# Fitting a two-helix face to an acyl carrier protein

The starting design is a helical minibinder of 70 residues, and the model cannot place it on its target with any confidence. That target is an acyl carrier protein from Fulvivirga. Nothing here was measured at the bench: every structure and effect is a computed prediction.

Target: MEVENTRQIIQVLKRLIASEQNLALENIQDHNSFFDLGLDSISAVYLMELAENELNIKLTPLDFWDYPTIAQFAEYIFNQNFKR

Starting design: SEEERRLAERLERALGILLRMLARAASDEEADAIIPLGRGLFAELRALDPDAARRAFARFQAVAEERRRQ

The predicted pose of the binder on its target:
Amino acid sequence: MEVENTRQIIQVLKRLIASEQNLALENIQDHNSFFDLGLDSISAVYLMELAENELNIKLTPLDFWDYPTIAQFAEYIFNQNFKR
Amino acid sequence: SEEERRLAERLERALGILLRMLARAASDEEADAIIPLGRGLFAELRALDPDAARRAFARFQAVAEERRRQ
């Protein structure tokens, strides 16, 4: 996928989380932590794989721990992989 | 129980993902972030399905050994 801004990554993460956690997309906010949304260690590993495949990037668990909200994680991903 | 079986299947899948990430890790820092999480999930799997845990551990050791040689 061609990524031009952090908002696009946020939308990808929200969609993946909504699908994996059976949450309504409108109930997922940018500032939510992954913990607040019900992700445990197993779900976090799944999310990382799904995000890697969708965005064609590489992630590590360290990235997830350092940037624990959707907005923070998306900004990190954008700055590391797509920012010019 | 069925609940335990489902958890064991989830743990095996998650361990598989972590092993792939370990195999591709470009630095020792990346590997060091993965190993403790893998150990935690391995311990949970061992409590539920010792045979699956033994197989996962063997794969984990093989990947770690191969990584050290590279």
């Amino acid at each position: 996928m061609e990524v031009e801004n952090t908002r696009q990554i946020i939308q990808v993460l929200k969609r993946l989380i909504a699908s994996e956690q059976n949450l309504a997309l409108e109930n997922i906010q940018d500032h939510n932590s992954f913990f607040d949304l019900g992700l445990d260690s197993i779900s976090a590993v799944y999310l990382m794989e799904l995000a890697e495949n969708e965005l064609n990037i590489k992630l590590t668990p360290l990235d997830f721990w350092d940037y624990p909200t959707i907005a923070q994680f998306a900004e990190y991903i954008f700055n590391q992989n797509f920012k010019r | 129980s069925e609940e335990e079986r489902r958890l064991a299947e989830r743990l095996e899948r998650a361990l598989g993902i972590l092993l792939r990430m370990l195999a591709r890790a470009a630095s020792d820092e990346e590997a060091d972030a993965i190993i403790p999480l893998g150990r935690g999930l391995f311990a949970e799997l061992r409590a539920l399905d010792p045979d699956a845990a033994r197989r996962a551990f063997a794969r984990f050791q093989a990947v770690a050994e191969e990584r050290r040689r590279q």

Each variant carries mutations in the binder and is compared with the reference, the best design up to that point.

## Helix 1 and the loop

The first variant combines R10A and L18A, and is predicted to be damaging. Both mutations trim long side chains on helix 1 to a methyl group. With no reliable pose before or after, there are no contacts to explain the loss, and the two effects cannot be separated.

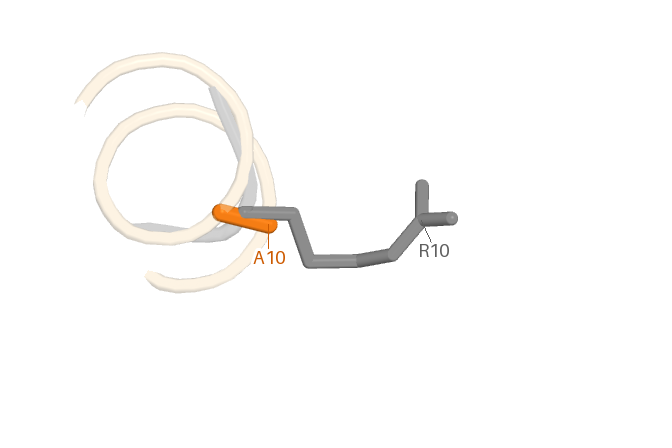
R10A, with the old binder laid onto the new pose and no target residue near enough to draw; close-ups show the old side chain in gray, the new in orange and target residues in blue. The close-ups each come from a single predicted structure, whose polar contacts are dashed; the discussion ignores those that don't recur across predictions.

R20Q is expected to hurt. The binder's placement remains uncertain, but glutamine removes a positive charge, which may matter against a target this acidic.

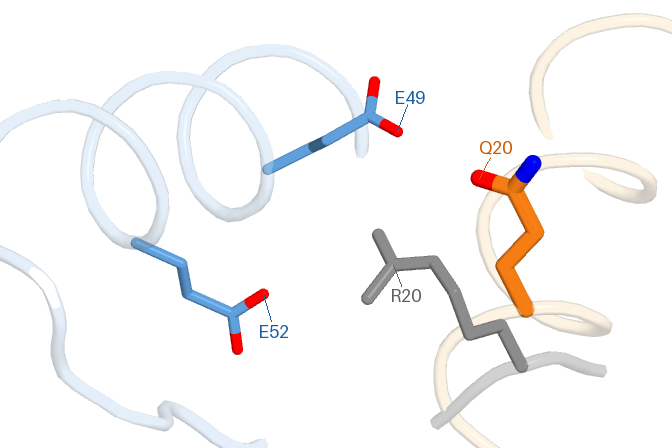
R20Q with the target's Glu49 and Glu52.

A26E, in the binder's loop, is predicted to boost binding. The model now settles on a pose, in which the new glutamate just grazes the target's Lys58. The opposite charges may help, though so light a touch is an incomplete explanation. This variant becomes the reference.

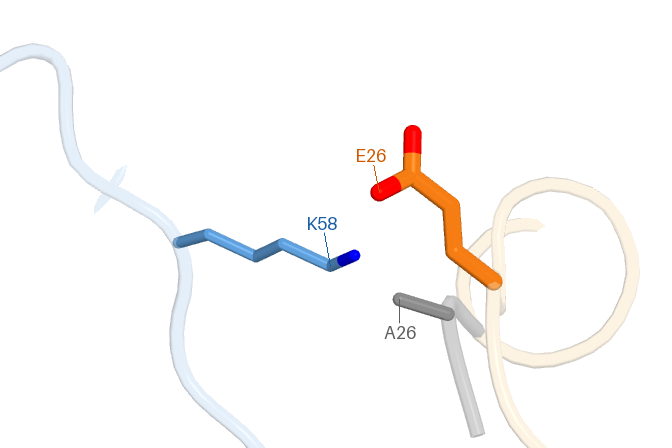
A26E with the target's Lys58.

## Across both helices

With R20W and I34K together, the binder is far less likely to bind, by the model. In the reference, its Arg20 forms a salt bridge with the target's Glu49, and its Ile34 rests against the target's Pro61. The variant has no dependable pose at all. Tryptophan cannot replace the charge pair, and lysine brings a charge to a nonpolar contact, so either could be responsible.

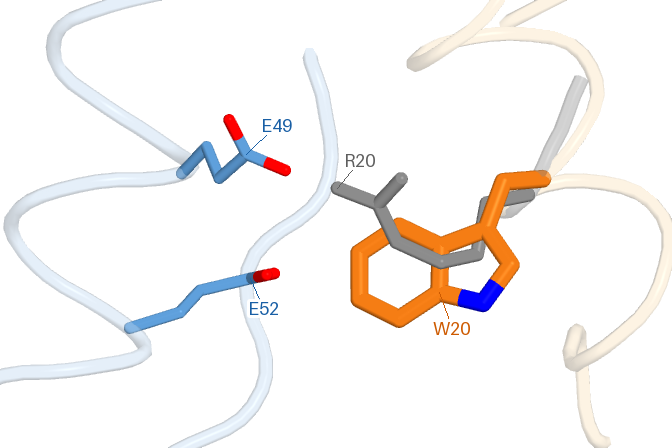
R20W, with the variant laid onto the earlier design's pose, beside the target's Glu49 and Glu52.

Pairing E29R with L41F is predicted to be strongly advantageous. On helix 2 of the binder, Glu29 had no lasting contact, whereas Arg29 lies against the target's Leu62. The binder's Leu41 only brushed the target's Ser41 and Ile42, while Phe41 presses against both and reaches Val45. The larger ring plausibly fills space that leucine left open, and arginine offers a long aliphatic stem and a charge that suits an acidic partner. Their shares of the gain are unknown, and both are carried forward.

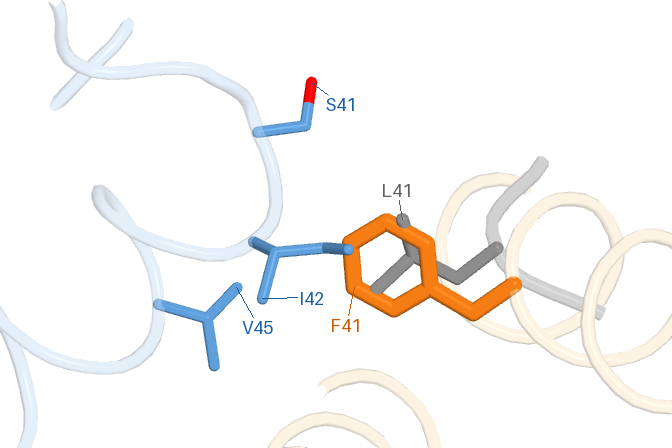
L41F with the target's Ser41, Ile42 and Val45.

The next variant, M21F, is predicted to diminish binding. The binder's Met21 touches the target's Met48, and phenylalanine extends that contact to Glu52 and Pro61. Meanwhile, a salt bridge between the binder's Glu30 and the target's Lys58 disappears. Perhaps the rigid ring fits less comfortably than flexible methionine. Touching more residues does not guarantee a better design.

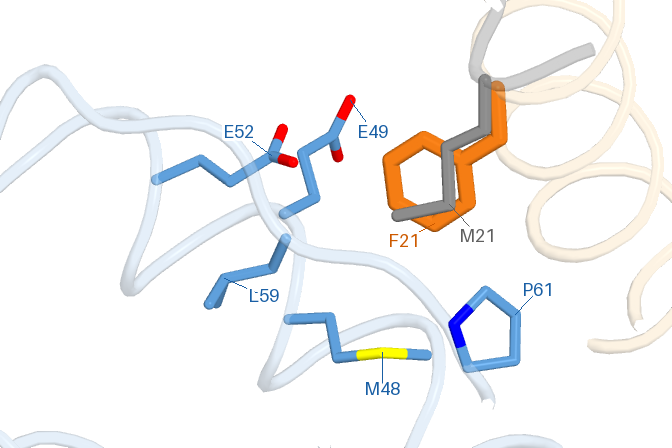
M21F with the target's Met48, Glu49, Glu52, Leu59 and Pro61.

## Around helix 2

F42L is expected to help. Neither side chain at this binder position makes a consistent contact with the target, so the interface offers no direct explanation. Leucine may suit the binder's own packing better. It joins the reference.

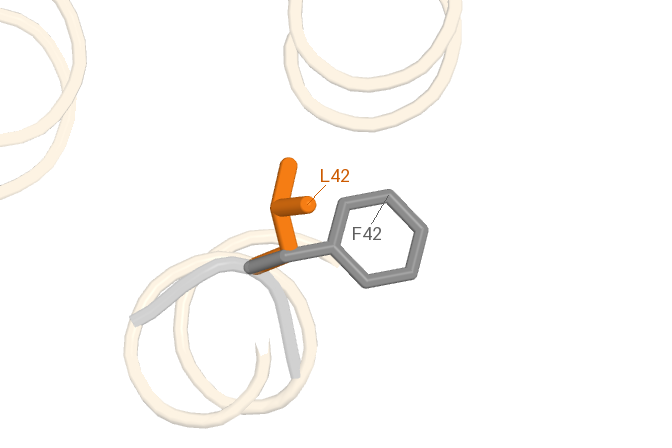
F42L, with no target residue close enough to draw.

Adding D28E and P36D makes the design more likely to bind, by the model. Neither position engages the target before or after. Elsewhere, the binder's Met21 picks up contact with the target's Met48, while the bridge from binder Glu30 to target Lys58 is lost. Removing a proline may steady helix 2, and glutamate generally favors helices more than aspartate does, but neither idea is tested alone. Both mutations stay.

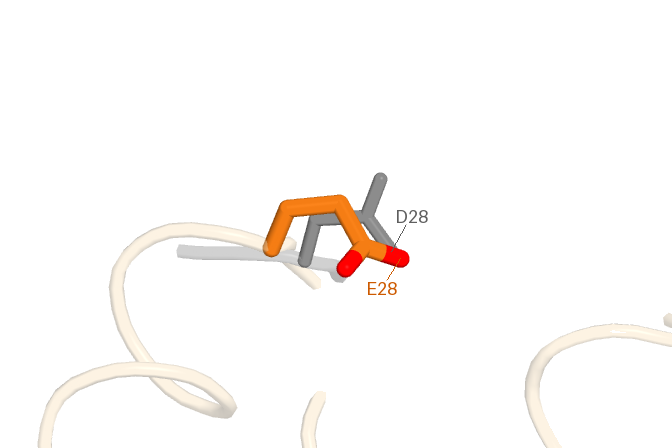
D28E, with no target residue in drawing range.

E9R with R46E is predicted to be tolerated, with no real gain. Binder position 9 skims the target's Tyr46 whichever charge it carries, and binder position 46 has no stable contact in either form. These charges seem too peripheral to matter much, and the reference stands.

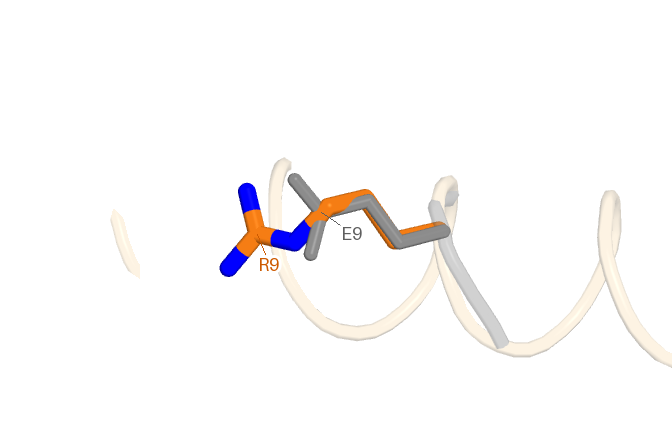
E9R, with no target residue near enough to show.

## Helix 1 and the rim of helix 2

R10F is predicted to be severely damaging. The binder's Arg10 does several jobs on the target: it forms a salt bridge with Asp40, lies along Ile42, hydrogen bonds to Ser43 and makes a backbone hydrogen bond to Tyr46. Phenylalanine keeps only the backbone bond, and the binder's Ala14 also loses touch with the target's Val45. The site appears to need arginine's combination of reach, charge and hydrogen bond donors.

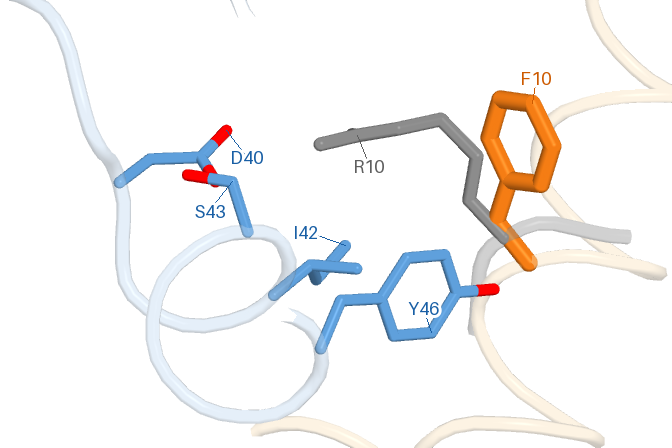
R10F with the target's Asp40, Ile42, Ser43 and Tyr46.

G16T plus I34T is expected neither to help nor to hurt. Binder position 16 stays clear of the target, and Thr34 makes only glancing contact with the target's Pro61, where isoleucine sat snugly. In possible compensation, the binder's Met21 reaches Pro61, and its Glu26 and Glu30 both form salt bridges with the target's Lys58. The reference is unchanged.

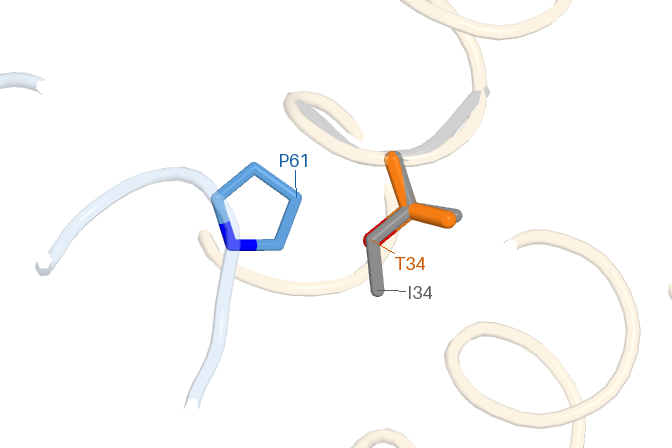
I34T with the target's Pro61.

E30A leaves predicted binding about where it was. Alanine sits against the target's Thr60 just as glutamate did, suggesting that this contact needs little side chain and no charge. The mutation is not kept.

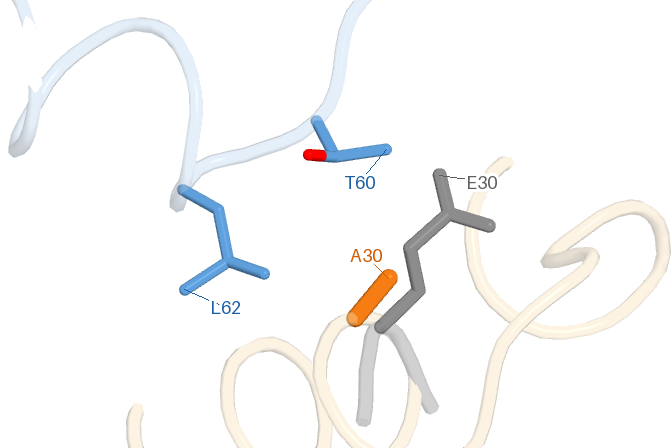
E30A with the target's Thr60 and Leu62.

Together, R29Q and E30P are predicted to diminish binding. The binder's Gln29 still meets the target's Leu62, and its Pro30 still meets Thr60, so the contacts do not explain the drop. Since alanine is tolerated at position 30, losing that glutamate is an unlikely cause. Proline may disturb the helix, or the charge of Arg29 may be missed.

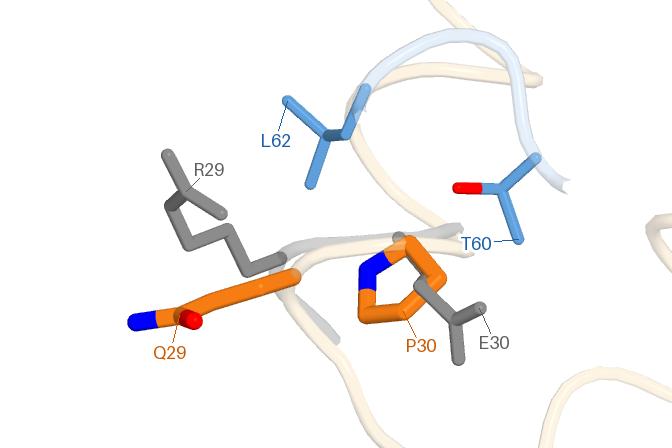
E30P and R29Q with the target's Thr60 and Leu62.

E9R returns alongside G38A, and the pair is predicted to be neutral. The binder's Arg9 again makes marginal contact with the target's Tyr46, and position 38 has no regular partner on the target as glycine or alanine. Neither is adopted.

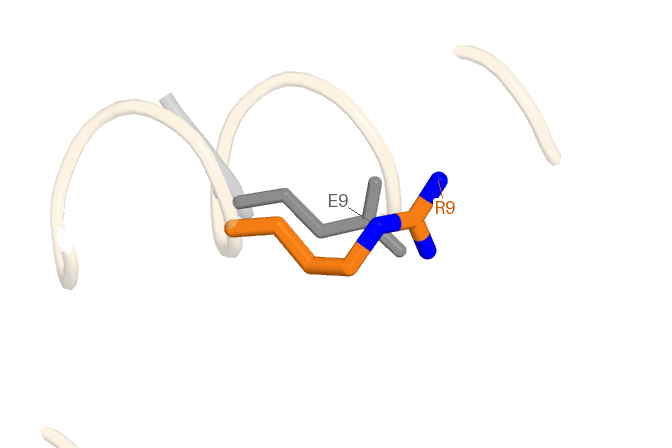
E9R, with no target residue close enough to draw.

On its own, I34T is predicted to be tolerated but brings no advantage. The hold on the target's Pro61 loosens as before, the binder's Met21 reaches that proline, and its Glu26 and Glu30 pair with the target's Lys58. This rearrangement therefore does not require G16T. The reference keeps Ile34.

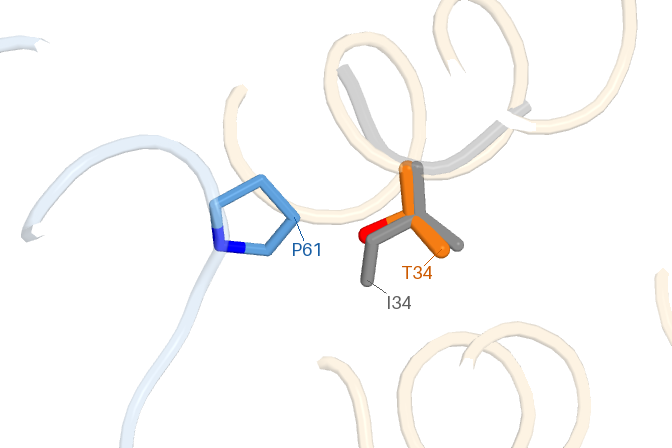
I34T alone, with the target's Pro61.

G16T alone leaves the design about as likely to bind, by the model. Neither residue holds a contact with the target, which fits the indifference, and glycine stays.

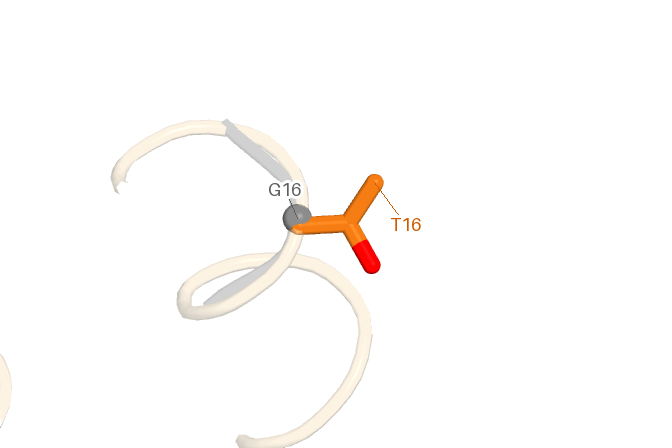
G16T, with no target residue in drawing range.

R13L is expected to hurt. Both side chains lean on the target's Tyr46, so no contact is obviously lost. Arginine can stack its charged end on an aromatic ring and complement nearby acidic residues, and leucine's inability to do so may account for the difference.

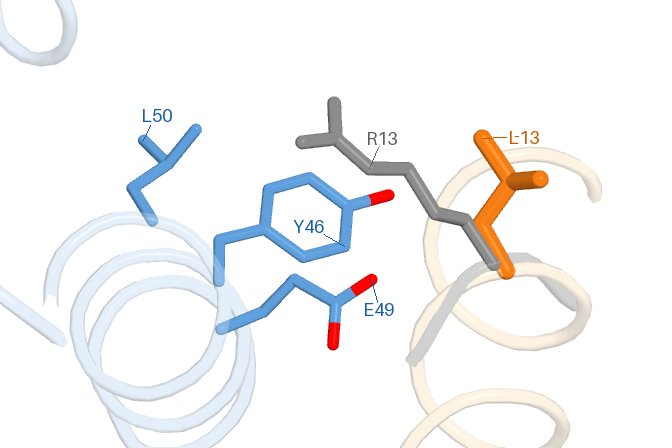
R13L with the target's Tyr46, Glu49 and Leu50.

## Positions facing away from the target

A47P is predicted to have little effect. Proline often disrupts helices, but the model seems to accommodate it at this binder position, which has no lasting contact with the target either way. It is not carried forward.

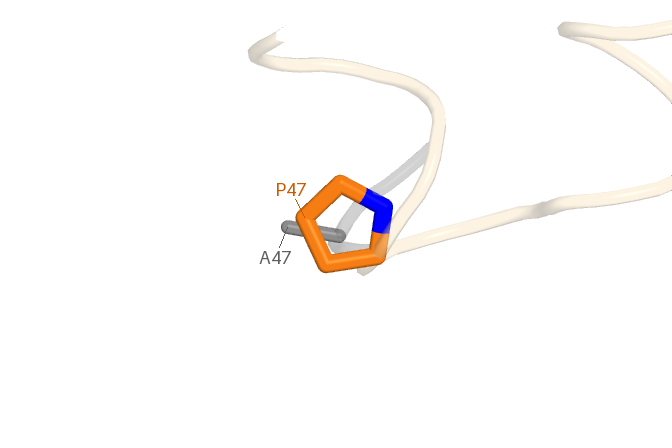
A47P, with no target residue near enough to show.

E12S with I35L is expected to make no real difference. Neither binder position engages the target before or after, and the reference stays as it is.

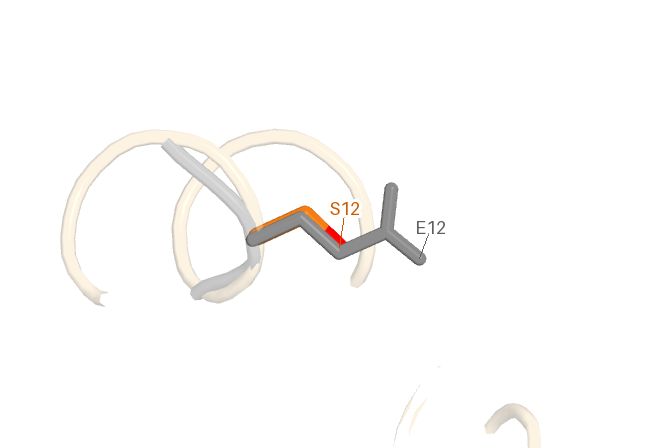
E12S, with no target residue close enough to draw.

## The resulting complex

The best design is the variant that introduced D28E and P36D, and it also carries A26E, E29R, L41F and F42L. It is predicted to be far more likely to bind than the start, and the model is confident in its interface.

Final design: SEEERRLAERLERALGILLRMLARAESEREADAIIDLGRGFLAELRALDPDAARRAFARFQAVAEERRRQ

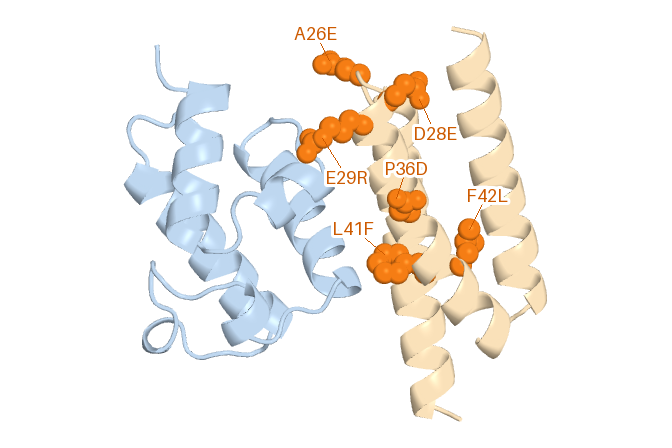
The whole final complex, with the target in pale blue, the binder in pale orange and side chains that differ from the start as orange spheres.

## What this target wants

The predictions favor a nonpolar center bordered by arginines. On helix 1, the binder's Leu11 covers the target's Ile42, its Ala14, Ile17 and Leu18 gather around Val45, and its flexible Met21 meets Met48. On helix 2, the binder's Ala33, Ile34 and Leu37 cover the target's Pro61, Leu62 and Trp65, while aromatic Phe41 sits on Ser41, Ile42 and Val45. Many of these roles rest on the modelled structure alone.

At the border, the clearest preference is for binder Arg10, facing the target's Asp40 and Ser43. Single mutations also support binder Arg13 against target Tyr46, and binder Arg20, which pairs with target Glu49. The binder's Arg24, never mutated, bridges to the target's Glu52 and hydrogen bonds to the backbone of Leu59. Its Arg29, against target Leu62, and its Phe41 are favored as a pair.

The model also prefers Glu26 in the binder's loop and, away from the interface, Leu42 and the combination of Glu28 and Asp36. It leaves latitude at binder positions 9, 12, 16, 35, 38, 46 and 47, and accepts alanine at 30 and threonine at 34.

The predictions argue against uncharged replacements for the binder's Arg10, Arg13 and Arg20, and against phenylalanine at position 21. Alanine at 18, glutamine at 29, proline at 30 and lysine at 34 also deserve caution, although each appears only alongside another mutation.